# Fitting a helical minibinder to the loops of a Schlafen domain protein

A surface made mostly of loops poses an awkward chemical problem. Exposed backbone groups need hydrogen bonds, nonpolar side chains favor cover from water, and charges lie scattered among them. A binder has to compensate for the water it displaces from each polar group.

The site considered here is such a surface, on a Schlafen AlbA-2 domain-containing protein from Jeotgalibacillus, and the binder is a helical miniprotein of 80 residues. Every structure and outcome below is a prediction from a modeled interface, with nothing measured.

The target sequence: MIIIKSIHQIMQLIGRLDAHVADDFEGQDLDFKQWSLKTEDNIRKMVEYAICMANGGGGSVVFGIADGVKGHSKTILGVPDHLDIAYFHQRVFEETRPQLSAEFDLVELDYGTGRVLIMTVDGRGGPYTFADGKSVIRKGKECLTIEKKI

The starting binder: NFFIAFLEFLDELAKAKEYKIAKDLLVLAIKGIYEKSKKGGEKAKKYKKIAEDLGEIVSNLPDSGNPRWYIRMVRHEVRQ

Predicted complex (target, then binder):
């Protein structure tokens, strides 16, 4: 059983990105992703990481954070306005087996810095796969492929 | 870097809610990046990709649309 970080705890870690890279805080229950220009690239990551985290006991992915750089203004890029969160939920639900209902939270950052999108899954149910039967599981900071059988 | 300084200025314009001005200037910056890509150099391929991926999208933002995320993305890519 894995206790996953709350939104409040995640936001406290985001506040520390002035002195840390995002990778310093990644682990079993937390990953950071930059938001991609192409919506389908973001959805592909959502599906992959929902499966990965849920199979690994639950966790969250924060979109809008660049990894590998230090400095709050350089690390926190945010997500665009006008996100269709219901569509993201629908796509994750439809593209996972069994169907996975991920929780999405759009969190405003201080001083006009922007917003991050946090996807959380609780790790109950499963094991989960993509529609084609392939699967991934979170081990530490990595999403590892599970060969052949779920 | 000239593009970095300019994009930081545009980010401040968008923060001040001057969305149309920031967007119009971002379009010009993207065109400048594209023209620079034609002159070659180590970053020519990256500059061409930035301009091609973002040019139409930014040009089509409504005047009331906040361009800040796009400004930050261009800045991030140029900085890399």

Each trial makes substitutions in the baseline, the best design so far, and is compared with it. Target residues are always identified as such, and all others belong to the binder.

## 1. Arg79 to Glu

What does reversing a charge on helix 4 do? Arg79 to Glu is predicted to be neutral. Arginine rests against target Lys74, whereas glutamate hardly reaches it, so the opposite charges form no steady pair. The starting design remains the baseline.

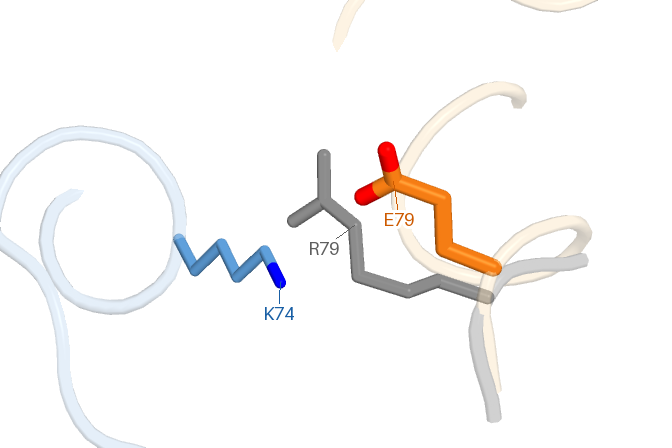
Arg79 to Glu beside target Lys74, with the old side chain in gray, the new one in orange and target residues in blue. In every panel, a dashed line is a polar contact in that particular model; the text follows the consensus of the predictions, so the two can differ.

## 2. Arg75 to His and Arg79 to Met

How does helix 4 fare with two arginines replaced? Arg75 to His with Arg79 to Met ranks about the same. A glancing contact with target Ser73 and the packing against target Lys74 both disappear, while Arg72 gains a hydrogen bond to the backbone of target Ile76. Neither replaced arginine appears essential.

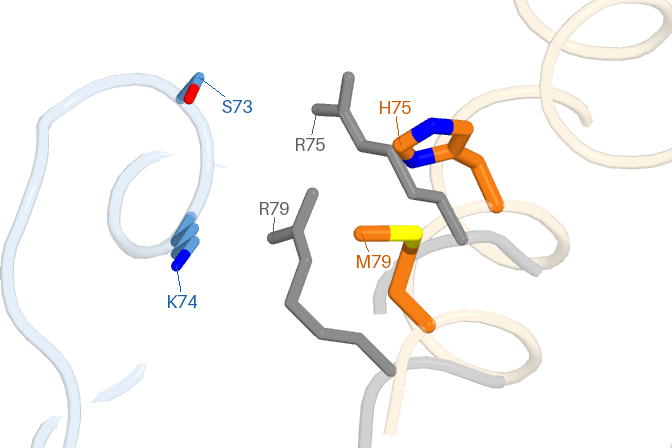
Arg75 to His and Arg79 to Met, with target Ser73 and Lys74.

## 3. Tyr70 to Trp

Does a larger ring suit position 70 of helix 4? Tyr70 to Trp is expected to reduce affinity. Tyrosine only grazes target Leu37, and the variant cannot be placed reliably on the target. The bulkier indole may fit poorly, but there are no dependable contacts to confirm that.

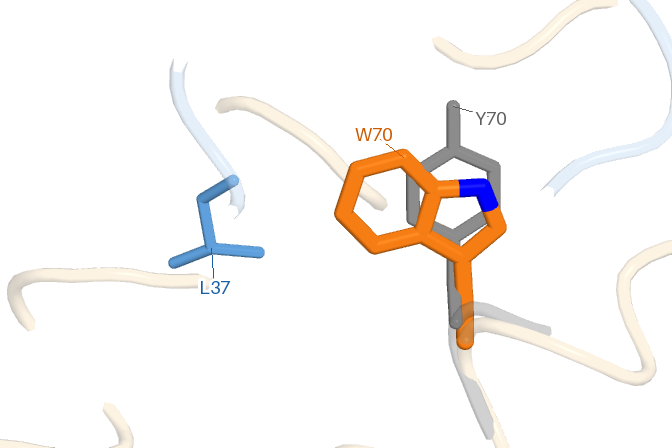
Tyr70 to Trp, with target Leu37.

## 4. Arg72 to Asn and Glu77 to Leu

What if helix 4 gives up one charge of each sign? Arg72 to Asn with Glu77 to Leu is predicted to be tolerated, without a gain. Arginine packs against target Thr113 and hydrogen bonds to its backbone, while asparagine merely brushes it. Leucine loses the glutamate's faint contact with target Gln34. The contacts do not explain why the lost hydrogen bond costs so little.

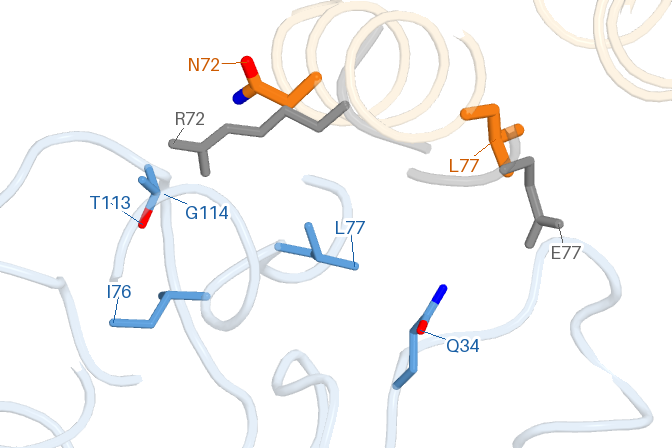
Arg72 to Asn and Glu77 to Leu, with target Gln34, Ile76, Leu77 and Thr113.

## 5. Ala16 to Lys

Does an added positive charge on helix 1 matter? Ala16 to Lys leaves the ranking essentially unchanged. Neither side chain keeps a contact with the target, which probably accounts for the indifference.

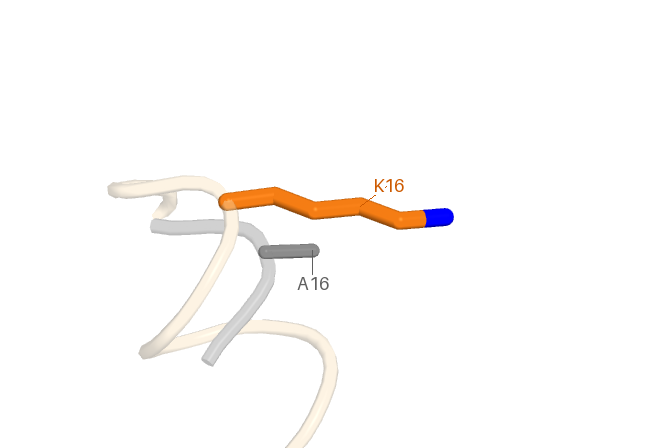
Ala16 to Lys, with no target residue near enough to be drawn.

## 6. His76 to Ile

Can a purely nonpolar side chain serve at position 76? His76 to Ile is predicted to be deleterious. This helix 4 histidine hydrogen bonds to target Gln34 and lies against target Leu77. The variant has no dependable bound model, plausibly because isoleucine offers neither a hydrogen bond nor a flat ring.

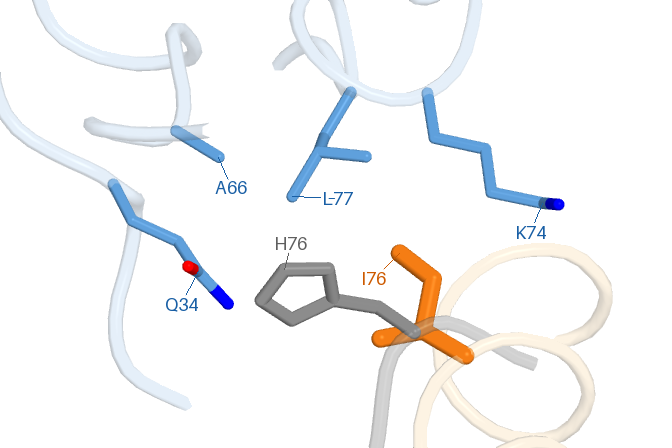
His76 to Ile, with target Gln34, Ala66, Lys74 and Leu77.

## 7. Leu54 to Ser and Arg72 to Gln

What happens with smaller, uncharged polar residues on helices 3 and 4? Leu54 to Ser with Arg72 to Gln is predicted to be neutral. Serine still meets target Leu37, and glutamine hydrogen bonds to target Thr113 in place of the arginine's bond to its backbone.

Arg68 loses its hydrogen bond to target Gly112, but other contacts may compensate: Asp53 reaches target Leu37, Met73 meets target Gln34, and Trp69 bonds to the backbone of target Leu77.

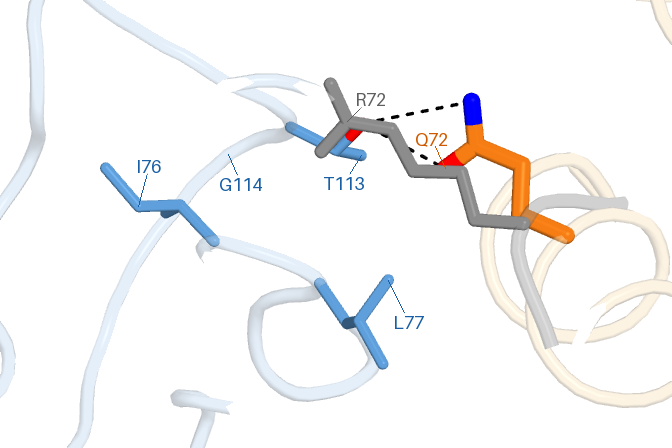
Arg72 to Gln, with target Ile76, Leu77, Thr113 and Gly114.

## 8. Asn66 to Asp

How does an acid fare in the loop before helix 4? Asn66 to Asp ranks level with the baseline. Asparagine skims target Asp81, and aspartate puts a like charge close to it. Surrounding water may soften the repulsion.

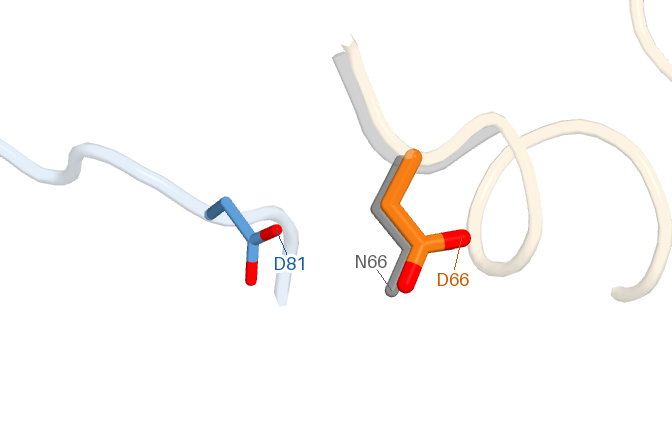
Asn66 to Asp, with target Asp81.

## 9. Trp69 to Ser and Val74 to Ile

What follows from shrinking one helix 4 residue and enlarging another? Trp69 to Ser with Val74 to Ile is predicted to be tolerated, ranking about the same. Tryptophan covers target Trp35, Leu37, Gly78, Val79 and Pro80, and hydrogen bonds to the backbone of that glycine. Serine keeps only target Gly78 and Val79, bonding to the latter's backbone.

Position 74 has no lasting target contact either way. A new salt bridge from Asp53 to target Lys38 and packing of Tyr70 against target Pro80 may offset the lost ring, although Lys49 also comes near that target lysine.

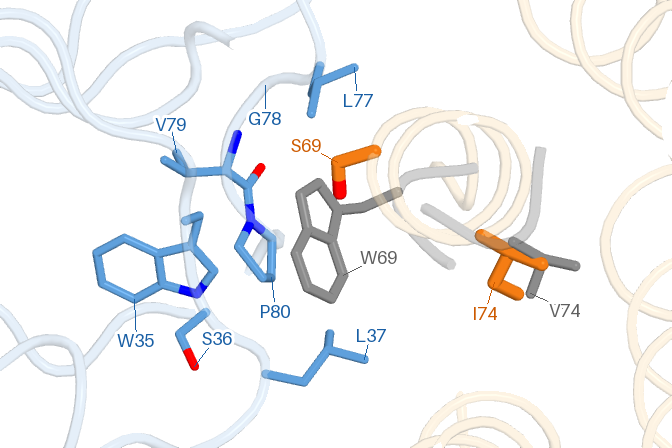
Trp69 to Ser and Val74 to Ile, with target Trp35, Leu37, Gly78, Val79 and Pro80.

## 10. Asn66 to Tyr and Arg68 to Lys

Does an aromatic loop residue pair well with a different base on helix 4? Asn66 to Tyr with Arg68 to Lys ranks worse. In the baseline, Asn66 lightly touches target Asp81 and Arg68 hydrogen bonds to the backbone of target Gly112. The variant's placement is uncertain, and neither substitution can be blamed alone.

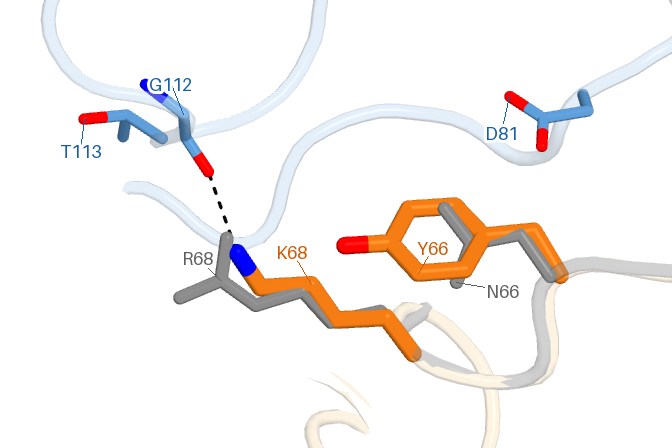
Asn66 to Tyr and Arg68 to Lys, with target Asp81, Gly112 and Thr113.

## 11. Gly65 to Glu

What does giving a loop glycine a side chain do? Gly65 to Glu is expected to enhance affinity. Glycine has no persistent contact, whereas glutamate extends to target His82 and packs against it. The added reach is a likely reason, and a carboxylate is a reasonable neighbor for a polar imidazole ring. This variant replaces the starting design as the baseline.

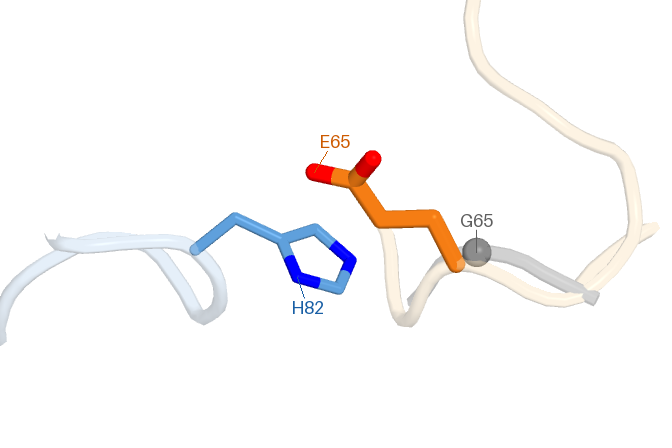
Gly65 to Glu, with target His82.

## 12. Arg68 to Leu

Can a hydrophobic residue stand in for a hydrogen-bonding arginine? Arg68 to Leu is predicted to be beneficial. Position 68 gives up its hydrogen bond and packing with target Gly112 and settles against target Thr113, as does Lys15 of helix 1. Glu65 now also touches target Asp81, which gains a hydrogen bond from the backbone of Asn66.

Leucine suits a helix and the methyl group of threonine, though the benefit may come as much from the adjoining loop seating better. Leu68 joins Glu65 in the baseline.

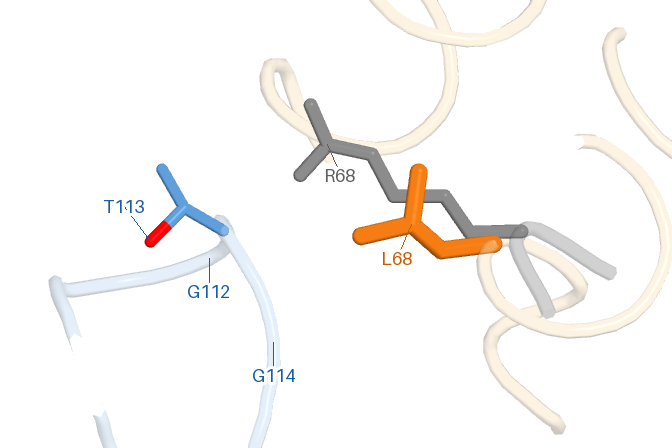
Arg68 to Leu, with target Gly112, Thr113 and Gly114.

## 13. Glu65 to Gln and Met73 to Arg

How does a more positive binding face perform? Glu65 to Gln with Met73 to Arg is predicted to be damaging. Glutamine keeps target His82 but lets go of target Asp81. On helix 4, methionine only skirts target Gln34 and Trp35, while arginine bonds to the backbone of target Trp35 and leans on target Leu37.

Meanwhile Ile57 loses target Leu37, Trp69 loses target Ser36, and Arg72 loses the bond it makes in this baseline to target Ile76. These losses may outweigh the gains, and either substitution could be responsible.

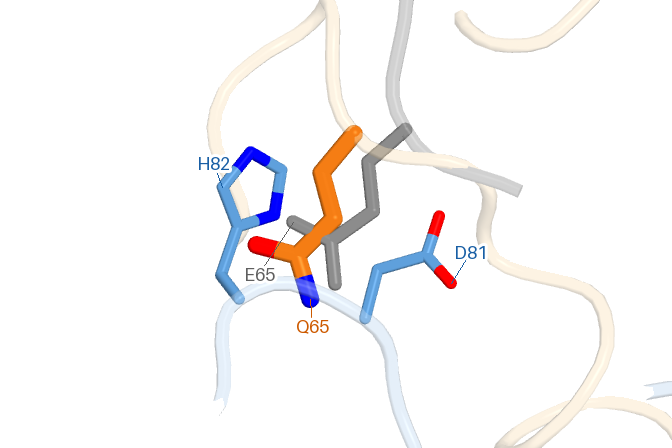
Glu65 to Gln, with target Asp81 and His82.

## 14. Arg72 to Ser

Is a short polar side chain enough at position 72? Arg72 to Ser ranks far worse. Arginine here bridges two target loops through hydrogen bonds to the backbones of target Ile76 and Thr113. Serine retains the packing against target Leu77 but makes neither bond.

Asparagine and glutamine are tolerated in trials 4 and 7, each with a second substitution. They may fare better because they reach farther than serine, or because the arginine they replace in the starting design bonds to only one loop.

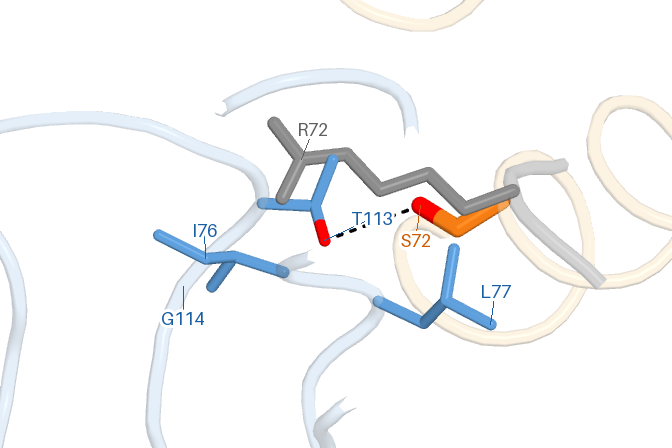
Arg72 to Ser, with target Ile76, Leu77, Thr113 and Gly114.

## 15. Trp69 to Lys

Can a long, charged chain take the indole's place? Trp69 to Lys is expected to reduce affinity sharply. Tryptophan spans target Trp35 through Leu37 and Gly78 through Pro80, and with lysine no trustworthy bound arrangement emerges. Burying a charge on this largely nonpolar patch is probably costly.

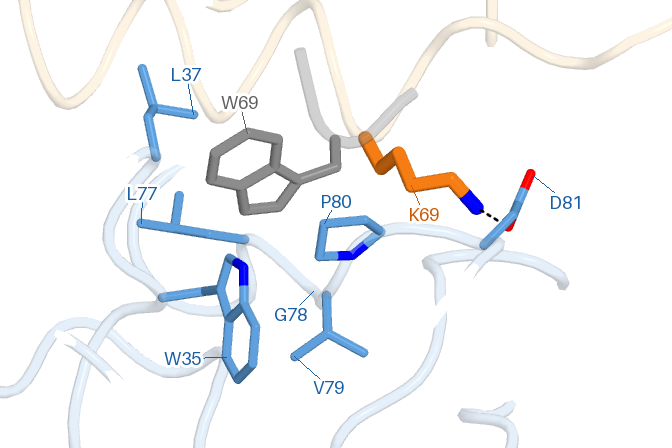
Trp69 to Lys, with target Trp35, Leu37, Gly78, Val79 and Pro80.

## 16. Lys17 to Gln

Does removing a charge from the loop after helix 1 have an effect? Lys17 to Gln is predicted to be neutral. As with neighboring position 16, neither the old nor the new residue engages the target consistently, and the baseline stands.

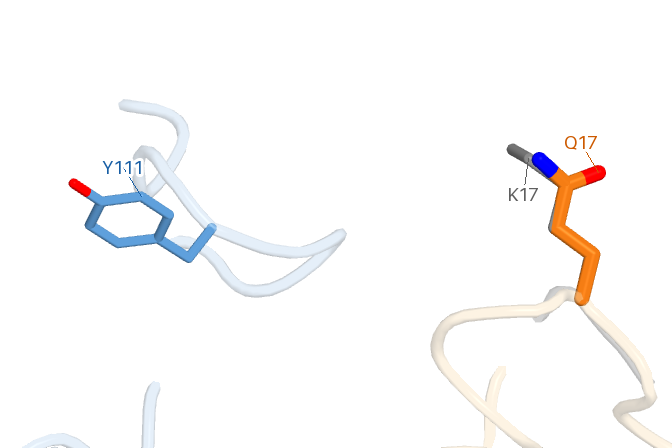
Lys17 to Gln, with target Tyr111.

## 17. Trp69 to Tyr and Arg79 to Glu

What comes of combining a different ring with a charge reversal? Trp69 to Tyr with Arg79 to Glu is predicted to be advantageous. Tyrosine still covers target Trp35, Leu37, Gly78, Val79 and Pro80, while the backbone hydrogen bond moves from target Gly78 to target Trp35. Glutamate scarcely contacts target Lys74 but removes a like charge from beside it.

Tyr70 gains packing against target Leu37 as Ile57 loses it, and Lys15 and Leu68 both leave target Thr113. The neutral result of trial 1 points toward tyrosine, but that comes from another baseline, so the credit stays with the pair. Both substitutions are carried forward.

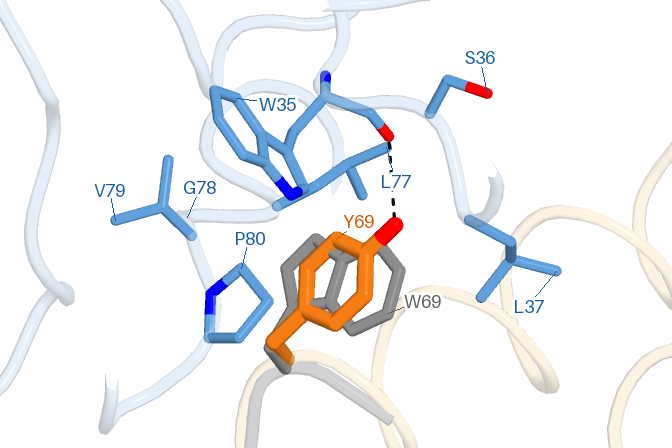
Trp69 to Tyr, with target Trp35, Leu37, Gly78, Val79 and Pro80.

## 18. Tyr69 to Ser

Will a hydroxyl without the ring do at position 69? Tyr69 to Ser is predicted to be strongly deleterious. Serine touches only target Gly78 and Val79 and lacks the hydrogen bond. Met73 picks up target Trp35 and Leu37, but Lys15 loses target Gly112 and Lys49 nears the like charge of target Lys38.

The serine tolerated in trial 9 comes with Ile74, a backbone hydrogen bond and a salt bridge elsewhere. Those gains do not appear here, which may explain the difference.

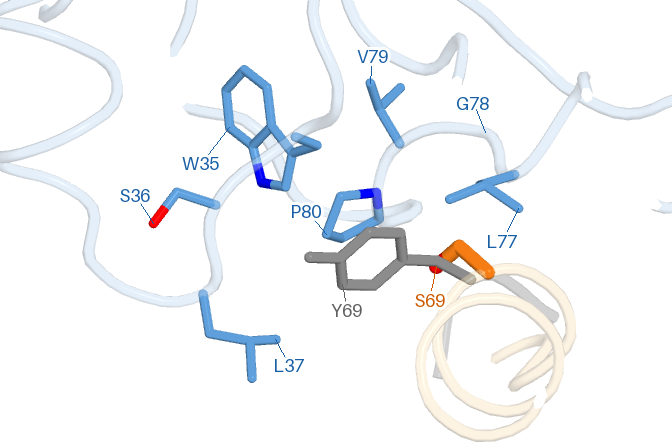
Tyr69 to Ser, with target Trp35, Leu37, Gly78, Val79 and Pro80.

## 19. His76 to Asn

Can an amide do the histidine's job? His76 to Asn ranks worse. Although asparagine can form hydrogen bonds, it makes none to target Gln34 and sits only at the fringe of target Lys74 and Leu77. Tyr69 also loses target Gly78, while Met73 gains target Leu37. Together with trial 6, this suggests that both the shape and the polarity of histidine matter.

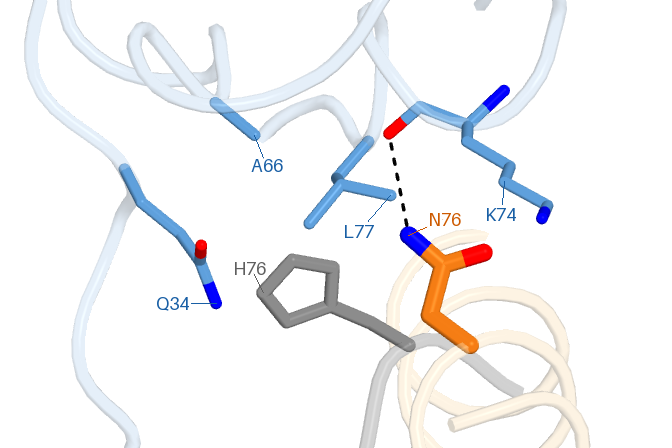
His76 to Asn, with target Gln34, Ala66, Lys74 and Leu77.

## What this target wants from a binder

The best design is that of trial 17, carrying Gly65 to Glu, Arg68 to Leu, Trp69 to Tyr and Arg79 to Glu. It ranks far better than the start, and its interface is modeled with confidence.

Its sequence: NFFIAFLEFLDELAKAKEYKIAKDLLVLAIKGIYEKSKKGGEKAKKYKKIAEDLGEIVSNLPDSENPLYYIRMVRHEVEQ

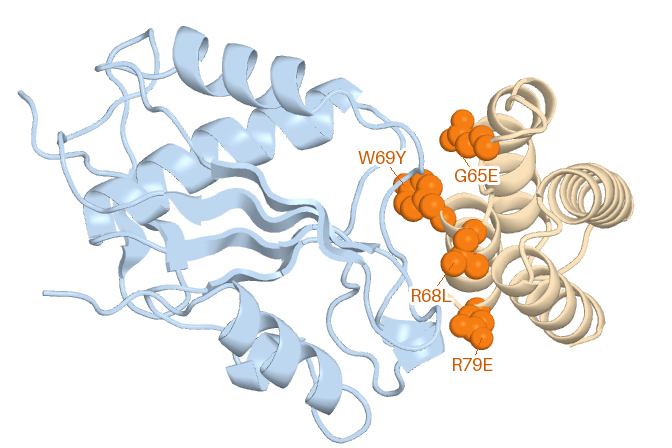
The final complex, with the target in pale blue, the binder in pale orange and the side chains that differ from the start as orange spheres.

The predictions favor an interface carried by helix 4 and the loop before it. At position 69 they favor an aromatic ring with a hydrogen bond donor, covering the patch between target Trp35 and Pro80. At position 72 they favor arginine, long enough to bond to the backbones of target Ile76 and Thr113. At position 76 they favor histidine, which bonds to target Gln34 while resting on target Leu77.

In the loop, the preferred Glu65 packs against target Asp81 and His82 and hydrogen bonds to the latter, while the backbone of Asn66 bonds to target Asp81. Leu54 and Tyr70 flank target Leu37, and Lys15 meets target Gly112. Leucine outranks arginine at position 68, perhaps indirectly, since it keeps no steady contact in the final model. Positions 16, 17, 75, 77 and 79 appear permissive for the substitutions tried.

The predictions argue against lysine at 69, tryptophan at 70, and isoleucine or asparagine at 76. In the improved designs they also strongly disfavor serine at 69 or 72, so a position that tolerates a smaller side chain in one design needs checking again in the next.